The target is a NADAR domain-containing protein from an unclassified Devosia.

Target sequence: MSTSEIRFYRASEKPFGAFSNLYRRPIVFEGETFKTSEHAYQAGKARKPEVRRWLMDAPSPALLAMAAHGLYYWDVAPGWSKFKFDRMRGVLAAKFTQHDDLRALLFSTGNARLIETAAEDNPVNRLWGEVNGVGQNMLGVMLMELRAELQSPTGKLDIWAARQAAE

Starting minibinder sequence: EDEEEEKEEEIDRAIAIALYRSFRRHLRRKADRTGDENKRKEYRKMLEKLKKHKEIFGYDLKALEKFIEEIVEDEYFFEDFFKYE

Co-folded model of the target and the binder:
């Protein structure tokens, strides 16, 4: 029997901290190499190229996220509140197609529910994860969807393509 | 050259304001929601230091980056901050 739930949050937790966007693993997305999936995700939020460049070069993923969260709406890409979900799906797909070890870890979870478990109760944490068992857990949902998708014929082709691009 | 420098200063200022807003907001939430009086005092002390930093340096991006790195010694503090907004 597979485990019923796997909870994660901090990138430093082992082994499932690797599911955090702050986990330090470079990915290629939209033709660019990003230091982490958080970088790739937040790159879509910055309306101005110069702000985007600073975010990408920030000393740490936490400072990147902190700056991105504080942007006034006029510095945020139009429609971000809606297209951020498809962007997250794309970023996660890049991460797990490009890294065999991370994909093996994702597959090792079998059919378990994957849950981002945050301590601070706020709308963002209820959207992307759970707080005290309550939330939409969108990150976990997307990881579970990707776990299934990467085992399909289409997913296997994507993995092959990512290996060819890495040369 | 003067126009490029002025544009870079505008961008740096926007980023510094964003960092300040996020850090202050997070610290306020932590202070308001913690049940631990010692942690509440710690967060409020950080808020006072942040306020004084702004009074002295304004929105100087490099100074603010250094301040945040100095005041936050624990890697876990940053991991509590922000994901995915």
């Amino acid at each position: 029997m597979s485990t019923s739930e796997i909870r994660f949050y901090r990138a430093s937790e082992k082994p499932f901290g690797a599911f955090s966007n702050l986990y330090r693993r470079p990915i290629v997305f939209e033709g660019e190499t990003f230091k982490t999936s958080e970088h790739a995700y937040q790159a879509g939020k910055a309306r101005k190229p110069e702000v985007r460049r600073w975010l990408m070069d920030a000393p740490s993923p936490a400072l990147l996220a902190m700056a991105a969260h504080g942007l006034y709406y006029w510095d945020v890409a139009p429609g971000w509140s809606k297209f951020k979900f498809d962007r997250m799906r794309g970023v996660l797909a890049a991460k797990f197609t490009q890294h065999d070890d991370l994909r093996a870890l994702l597959f090792s979870t079998g059919n378990a529910r994957l849950i981002e478990t945050a301590a601070e109760d706020n709308p963002v944490n209820r959207l992307w994860g759970e707080v005290n068992g309550v939330g939409q857990n969108m990150l976990g949902v997307m990881l579970m969807e990707l776990r299934a998708e990467l085992q399909s014929p289409t997913g296997k082709l994507d993995i092959w393509a990512a290996r060819q691009a890495a040369e | 050259e003067d126009e490029e420098e002025e544009k870079e200063e505008e961008i740096d200022r926007a980023i510094a304001i964003a960092l300040y807003r996020s850090f202050r907001r997070h610290l306020r939430r932590k202070a308001d929601r913690t049940g631990d009086e010692n942690k509440r005092k710690e967060y409020r002390k950080m808020l006072e230091k942040l306020k004084k930093h702004k009074e002295i340096f304004g929105y100087d991006l490099k100074a603010l980056e250094k301040f945040i790195e100095e005041i936050v010694e624990d890697e876990y503090f940053f991991e509590d901050f922000f994901k995915y907004e």

All structures and effects on binding described here are computed predictions, not measurements.

## Round 1

The binder receives I15F and Y76M. I15, in helix 1, rests against target W54, while loop residue Y76 lies along target R10 and hydrogen-bonds to it through the backbone. This variant is predicted to bind far less strongly than the starting design, which remains the incumbent. No reliable pose emerges. Phenylalanine may crowd W54, but neither mutation can be blamed individually.

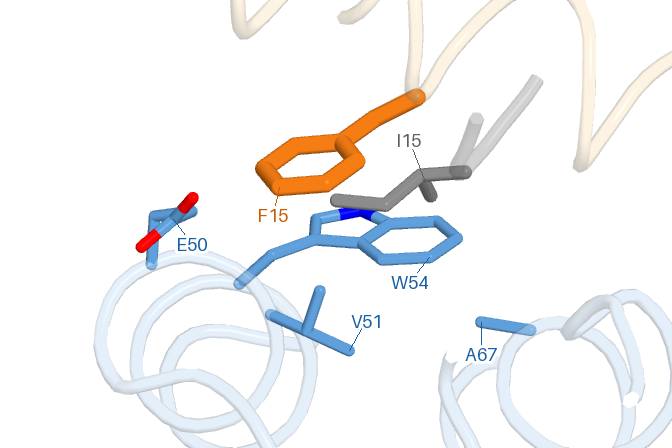
I15F near target E50, V51, W54 and A67, with the old side chain gray, the new one orange and target residues blue. Dashes in these pictures mark polar contacts in a single prediction; the text goes by what most predictions agree on, which may be fewer bonds.

## Round 2

I15V shortens the side chain that meets target W54. In the modelled complex, the variant binds less favorably than the incumbent and is set aside. V15 still reaches W54 but, being a carbon smaller, probably fills this hydrophobic site less completely.

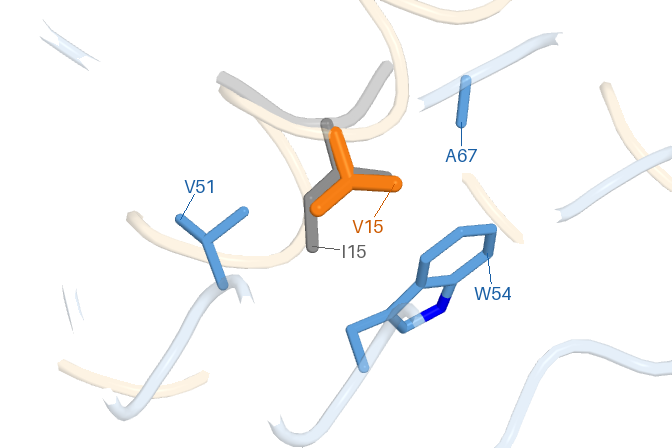
I15V beside target V51, W54 and A67.

## Round 3

F78W enlarges a binder loop aromatic that covers target A62 and M66. Predicted affinity is essentially unchanged, and F78 stays. W78 keeps both partners, and binder Y84 gains contact with target E38. The patch seems to accept a larger ring without rewarding it.

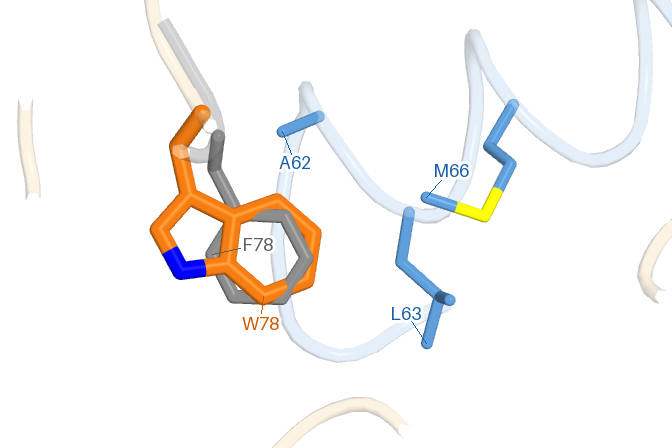
F78W with target A62, L63 and M66.

## Round 4

K7R replaces a helix 1 lysine that forms a salt bridge with target E50. The result is a predicted improvement in binding, and the variant becomes the incumbent. R7 only grazes E50, so local contacts do not explain the gain. Farther along the helix, binder R29 forms a salt bridge with target E120 and binder R33 settles against it, which may contribute.

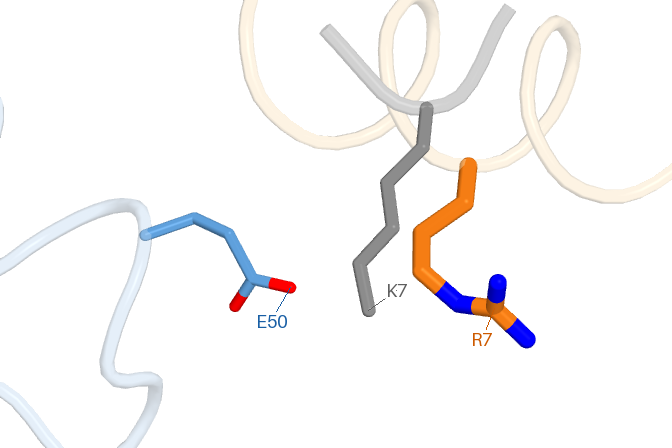
K7R and target E50.

## Round 5

R21K and E75L are made together. Binder R21, in helix 1, hydrogen-bonds to the backbone of target G70 and leans on target Y72; loop residue E75 pairs with target R24. The variant is expected to bind less strongly than the incumbent and is dropped. K21 keeps the G70 bond but leaves Y72, L75 finds no lasting partner, and binder E79 loses a backbone bond to target Y9. Losing either arginine's flat contact with the ring or the charge pair could account for the decline.

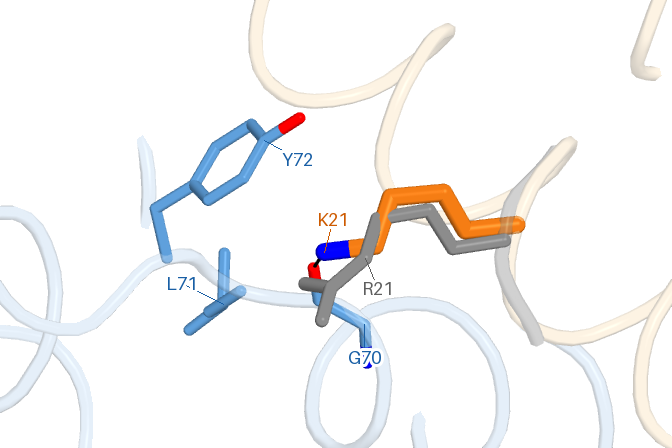
R21K near target G70, L71 and Y72.

## Round 6

E79Y alters a binder loop residue that touches target R10 and L22 and hydrogen-bonds with target Y9 and A11. The modelled variant binds far less favorably, so the incumbent stands. Y79 lies against target L22, E38 and A65, hydrogen-bonding to E38. Binder D74 replaces D80 as the salt-bridge partner of target R10, and binder R29 and R33 release target E120. Swapping an acid beside R10 for a bulky ring apparently rearranges the loop at a cost the new contacts cannot repay.

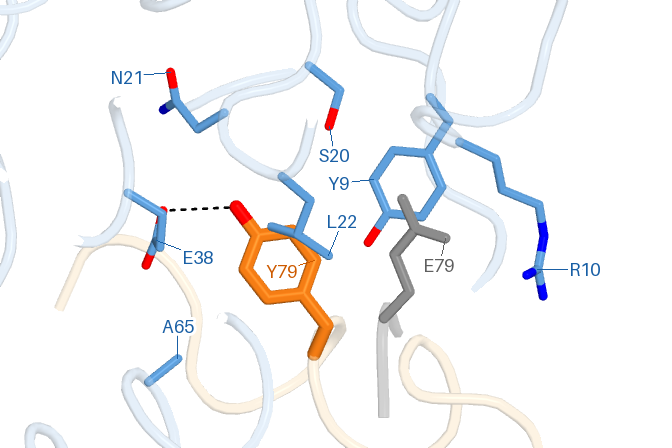
E79Y among target Y9, R10, L22, E38 and A65.

## Round 7

E65A and K83Q are combined. Binder E65, in helix 3, touches and hydrogen-bonds to target W54. Loop residue K83 hydrogen-bonds to target S20 and the Y9 backbone and forms a salt bridge with target E116. Together the mutations raise predicted affinity, and both are carried forward. A65 merely brushes target L63, and Q83 hydrogen-bonds to target Y9. New hydrogen bonds join binder E69 to target S60 and the binder E85 backbone to target K45. Shedding charges that are costly to bury may help, though this round cannot apportion credit.

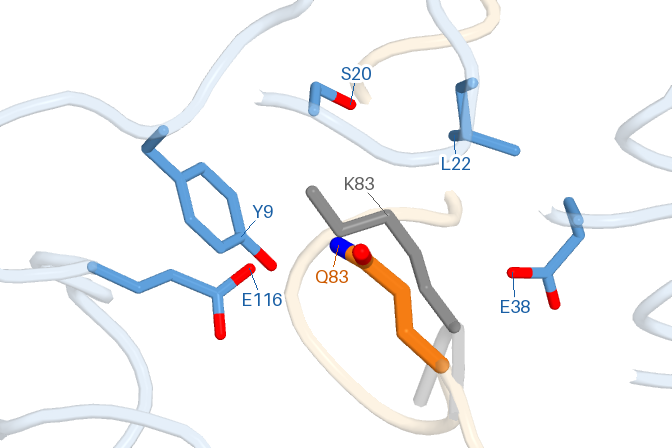
K83Q with target Y9, S20, L22 and E116.

## Round 8

I11Y and R21N both fall in helix 1, where I11 contacts target E50 and V51, and R21 engages target Y72 and the G70 backbone. The computed result is a large decline in binding, and neither is kept. Y11 retains only E50, while N21 hydrogen-bonds to Y72 but gives up G70. Binder L19 also parts from target W54. Tyrosine may fit poorly beside V51, or asparagine may be too short to reach G70; the effects are not separated.

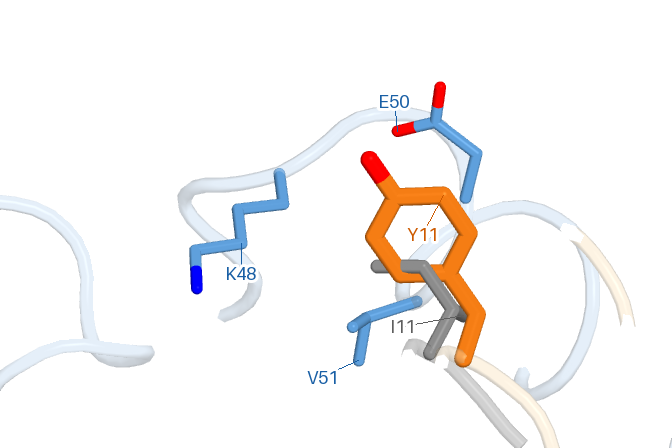
I11Y near target K48, E50 and V51.

## Round 9

E85N changes the binder's last residue, which touches target H69 and V124 and hydrogen-bonds through its backbone to target K45 and W80. The variant is predicted to bind more strongly and becomes the incumbent. The N85 backbone bonds to target Y41, taking over from binder Y84. Binder H26 gains a hydrogen bond to target E120, and the binder F82 backbone gains one to target Y9. A smaller, neutral side chain may let the tail settle more easily near the acidic target E116.

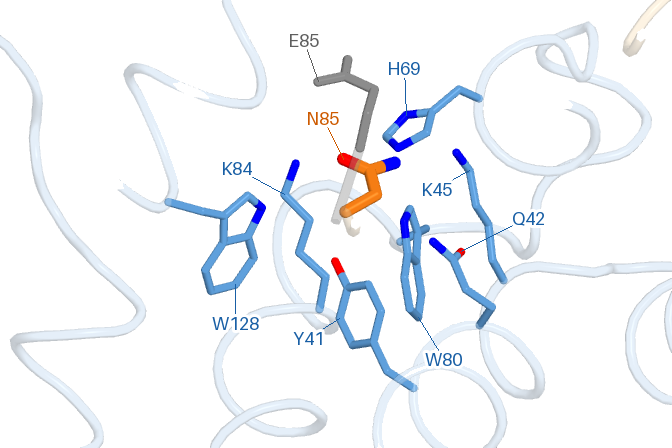
E85N with target Y41, K45, H69 and W80.

## Round 10

N85R replaces the asparagine whose backbone bonds to target Y41. In the model, this variant binds less favorably, so N85 stays. R85 forms a salt bridge with target E116, but the Y41 bond disappears, as does that between binder F82 and target Y9. Compactness and neutrality seem to matter more here than complementary charge.

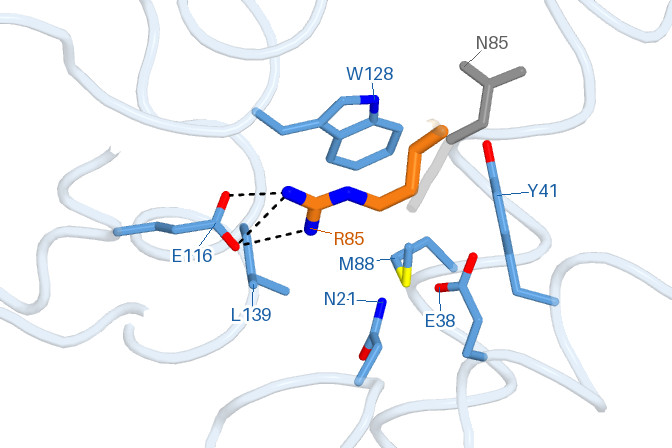
N85R among target N21, Y41, E116 and W128.

## Round 11

I15V and E79Y are introduced together. In the incumbent, I15 sits against target V51 and W54, and E79 forms a salt bridge with target R10. The pair sharply lowers predicted affinity and is discarded. With no dependable pose, new contacts cannot be assigned, but each mutation was unfavorable alone in an earlier design.

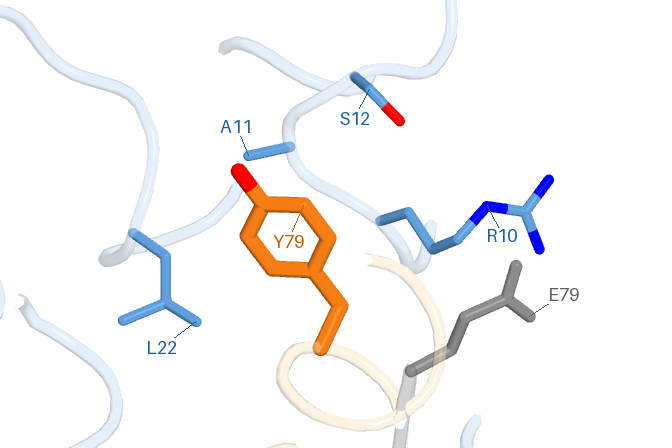
E79Y near target R10, A11, S12 and L22.

## Round 12

I11D puts an acid in place of the isoleucine touching target E50 and V51. A decline in binding is predicted, and the incumbent is retained. D11 forms a salt bridge with target K48 and stays beside E50, but loses V51, while binder R7 loses the salt bridge it has by now formed with E50. Lost hydrophobic contact and repulsion from E50 probably outweigh the new charge pair.

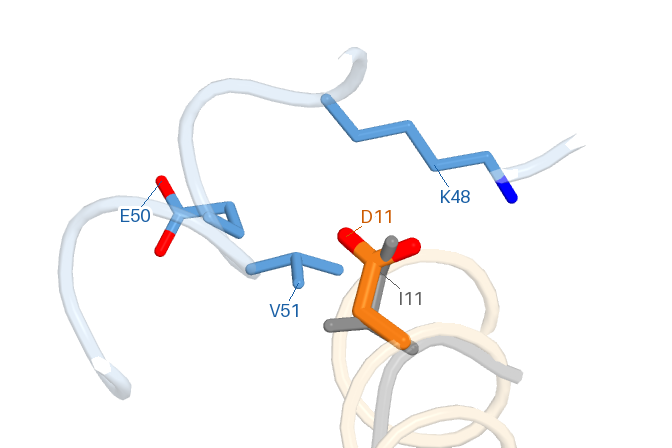
I11D with target K48, E50 and V51.

## Round 13

Q83K restores the original lysine where glutamine now rests on target H69. The variant is expected to bind less strongly, so Q83 remains. K83 recovers its bonds to target Y9, S20 and E116, yet hydrogen bonds from binder H26 to target E120 and from binder F82 to target Y9 vanish. As with R85, reaching E116 may pull the tail from a better arrangement. This suggests that K83Q contributed in round 7, although the background differs.

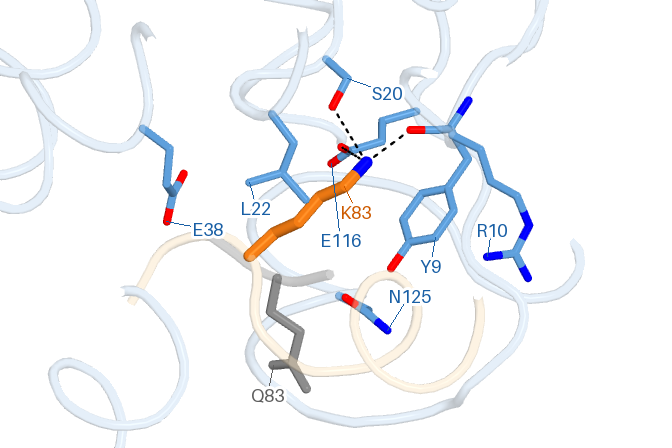
Q83K among target Y9, S20, L22 and E116.

## Round 14

A14K lengthens a helix 1 residue that scarcely reaches target D75. The modelled variant binds about as favorably as the incumbent and is not adopted. K14 contacts target K48 and forms a salt bridge with D75, while binder K30 replaces H26 and R29 in bonding to target E120. Gains and losses may simply cancel.

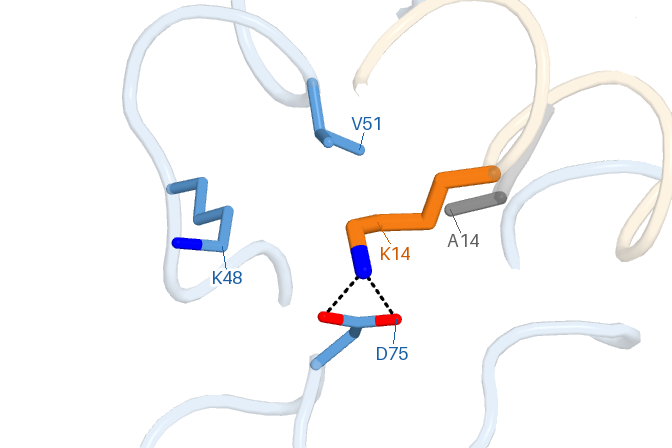
A14K beside target K48, V51 and D75.

## Round 15

E79Y is made alone on the present incumbent, removing the glutamate paired with target R10. Predicted affinity falls steeply, and E79 is kept. Y79 touches only target L22, and the binder shifts: I15 leaves target V51, and A18 leaves target A67 and L71. Binder D74 again pairs with target R10, evidently without compensating. The loop change appears to unseat helix 1 as well.

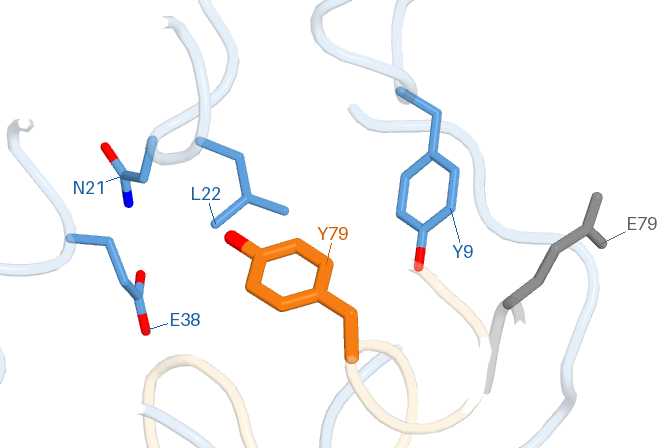
E79Y with target Y9, N21, L22 and E38, the old binder superimposed on the new pose.

## Final design

The best design is the round 9 incumbent, carrying K7R, E65A, K83Q and E85N. Its interface is confidently modelled, and it is predicted to bind far better than the starting design.

Final sequence: EDEEEEREEEIDRAIAIALYRSFRRHLRRKADRTGDENKRKEYRKMLEKLKKHKEIFGYDLKALAKFIEEIVEDEYFFEDFFQYN

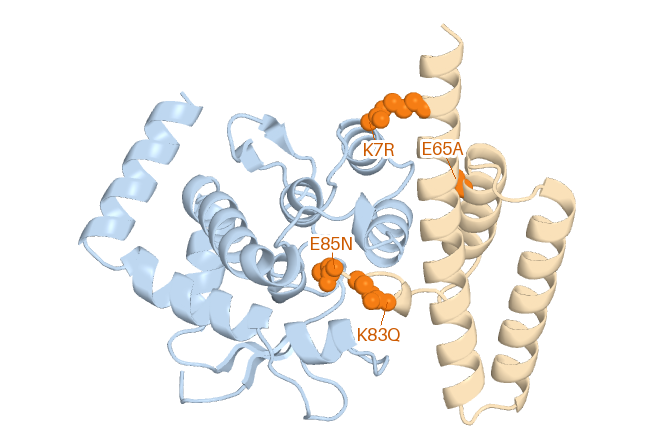
The whole final complex, with the target pale blue, the binder pale orange and side chains that differ from the start as orange spheres.

## What the predictions favor

The predictions favor a hydrophobic face on helix 1, with binder I11, I15, A18, L19 and F23 covering target V51, W54, M66, A67 and L71, supported by L61 and I68 of helix 3. Isoleucine is preferred to aspartate at 11 and to valine at 15. Polar residues border this face: binder R7 pairs with target E50, R21 and R25 bond to the backbones of target G70 and H69, and H26 and R29 engage target E120. Of these, only position 7 was varied alone, favoring arginine over lysine.

In the binder's tail, the predictions favor glutamate at 79, which joins D80 in pairing with target R10, and neutral amides at 83 and 85. Position 78 tolerates either phenylalanine or tryptophan. They argue most strongly against tyrosine at 79, and also against basic residues at 83 or 85 that reach for target E116. Salt bridges added at 11, 14, 83 and 85 each come with losses elsewhere, and none improves predicted binding.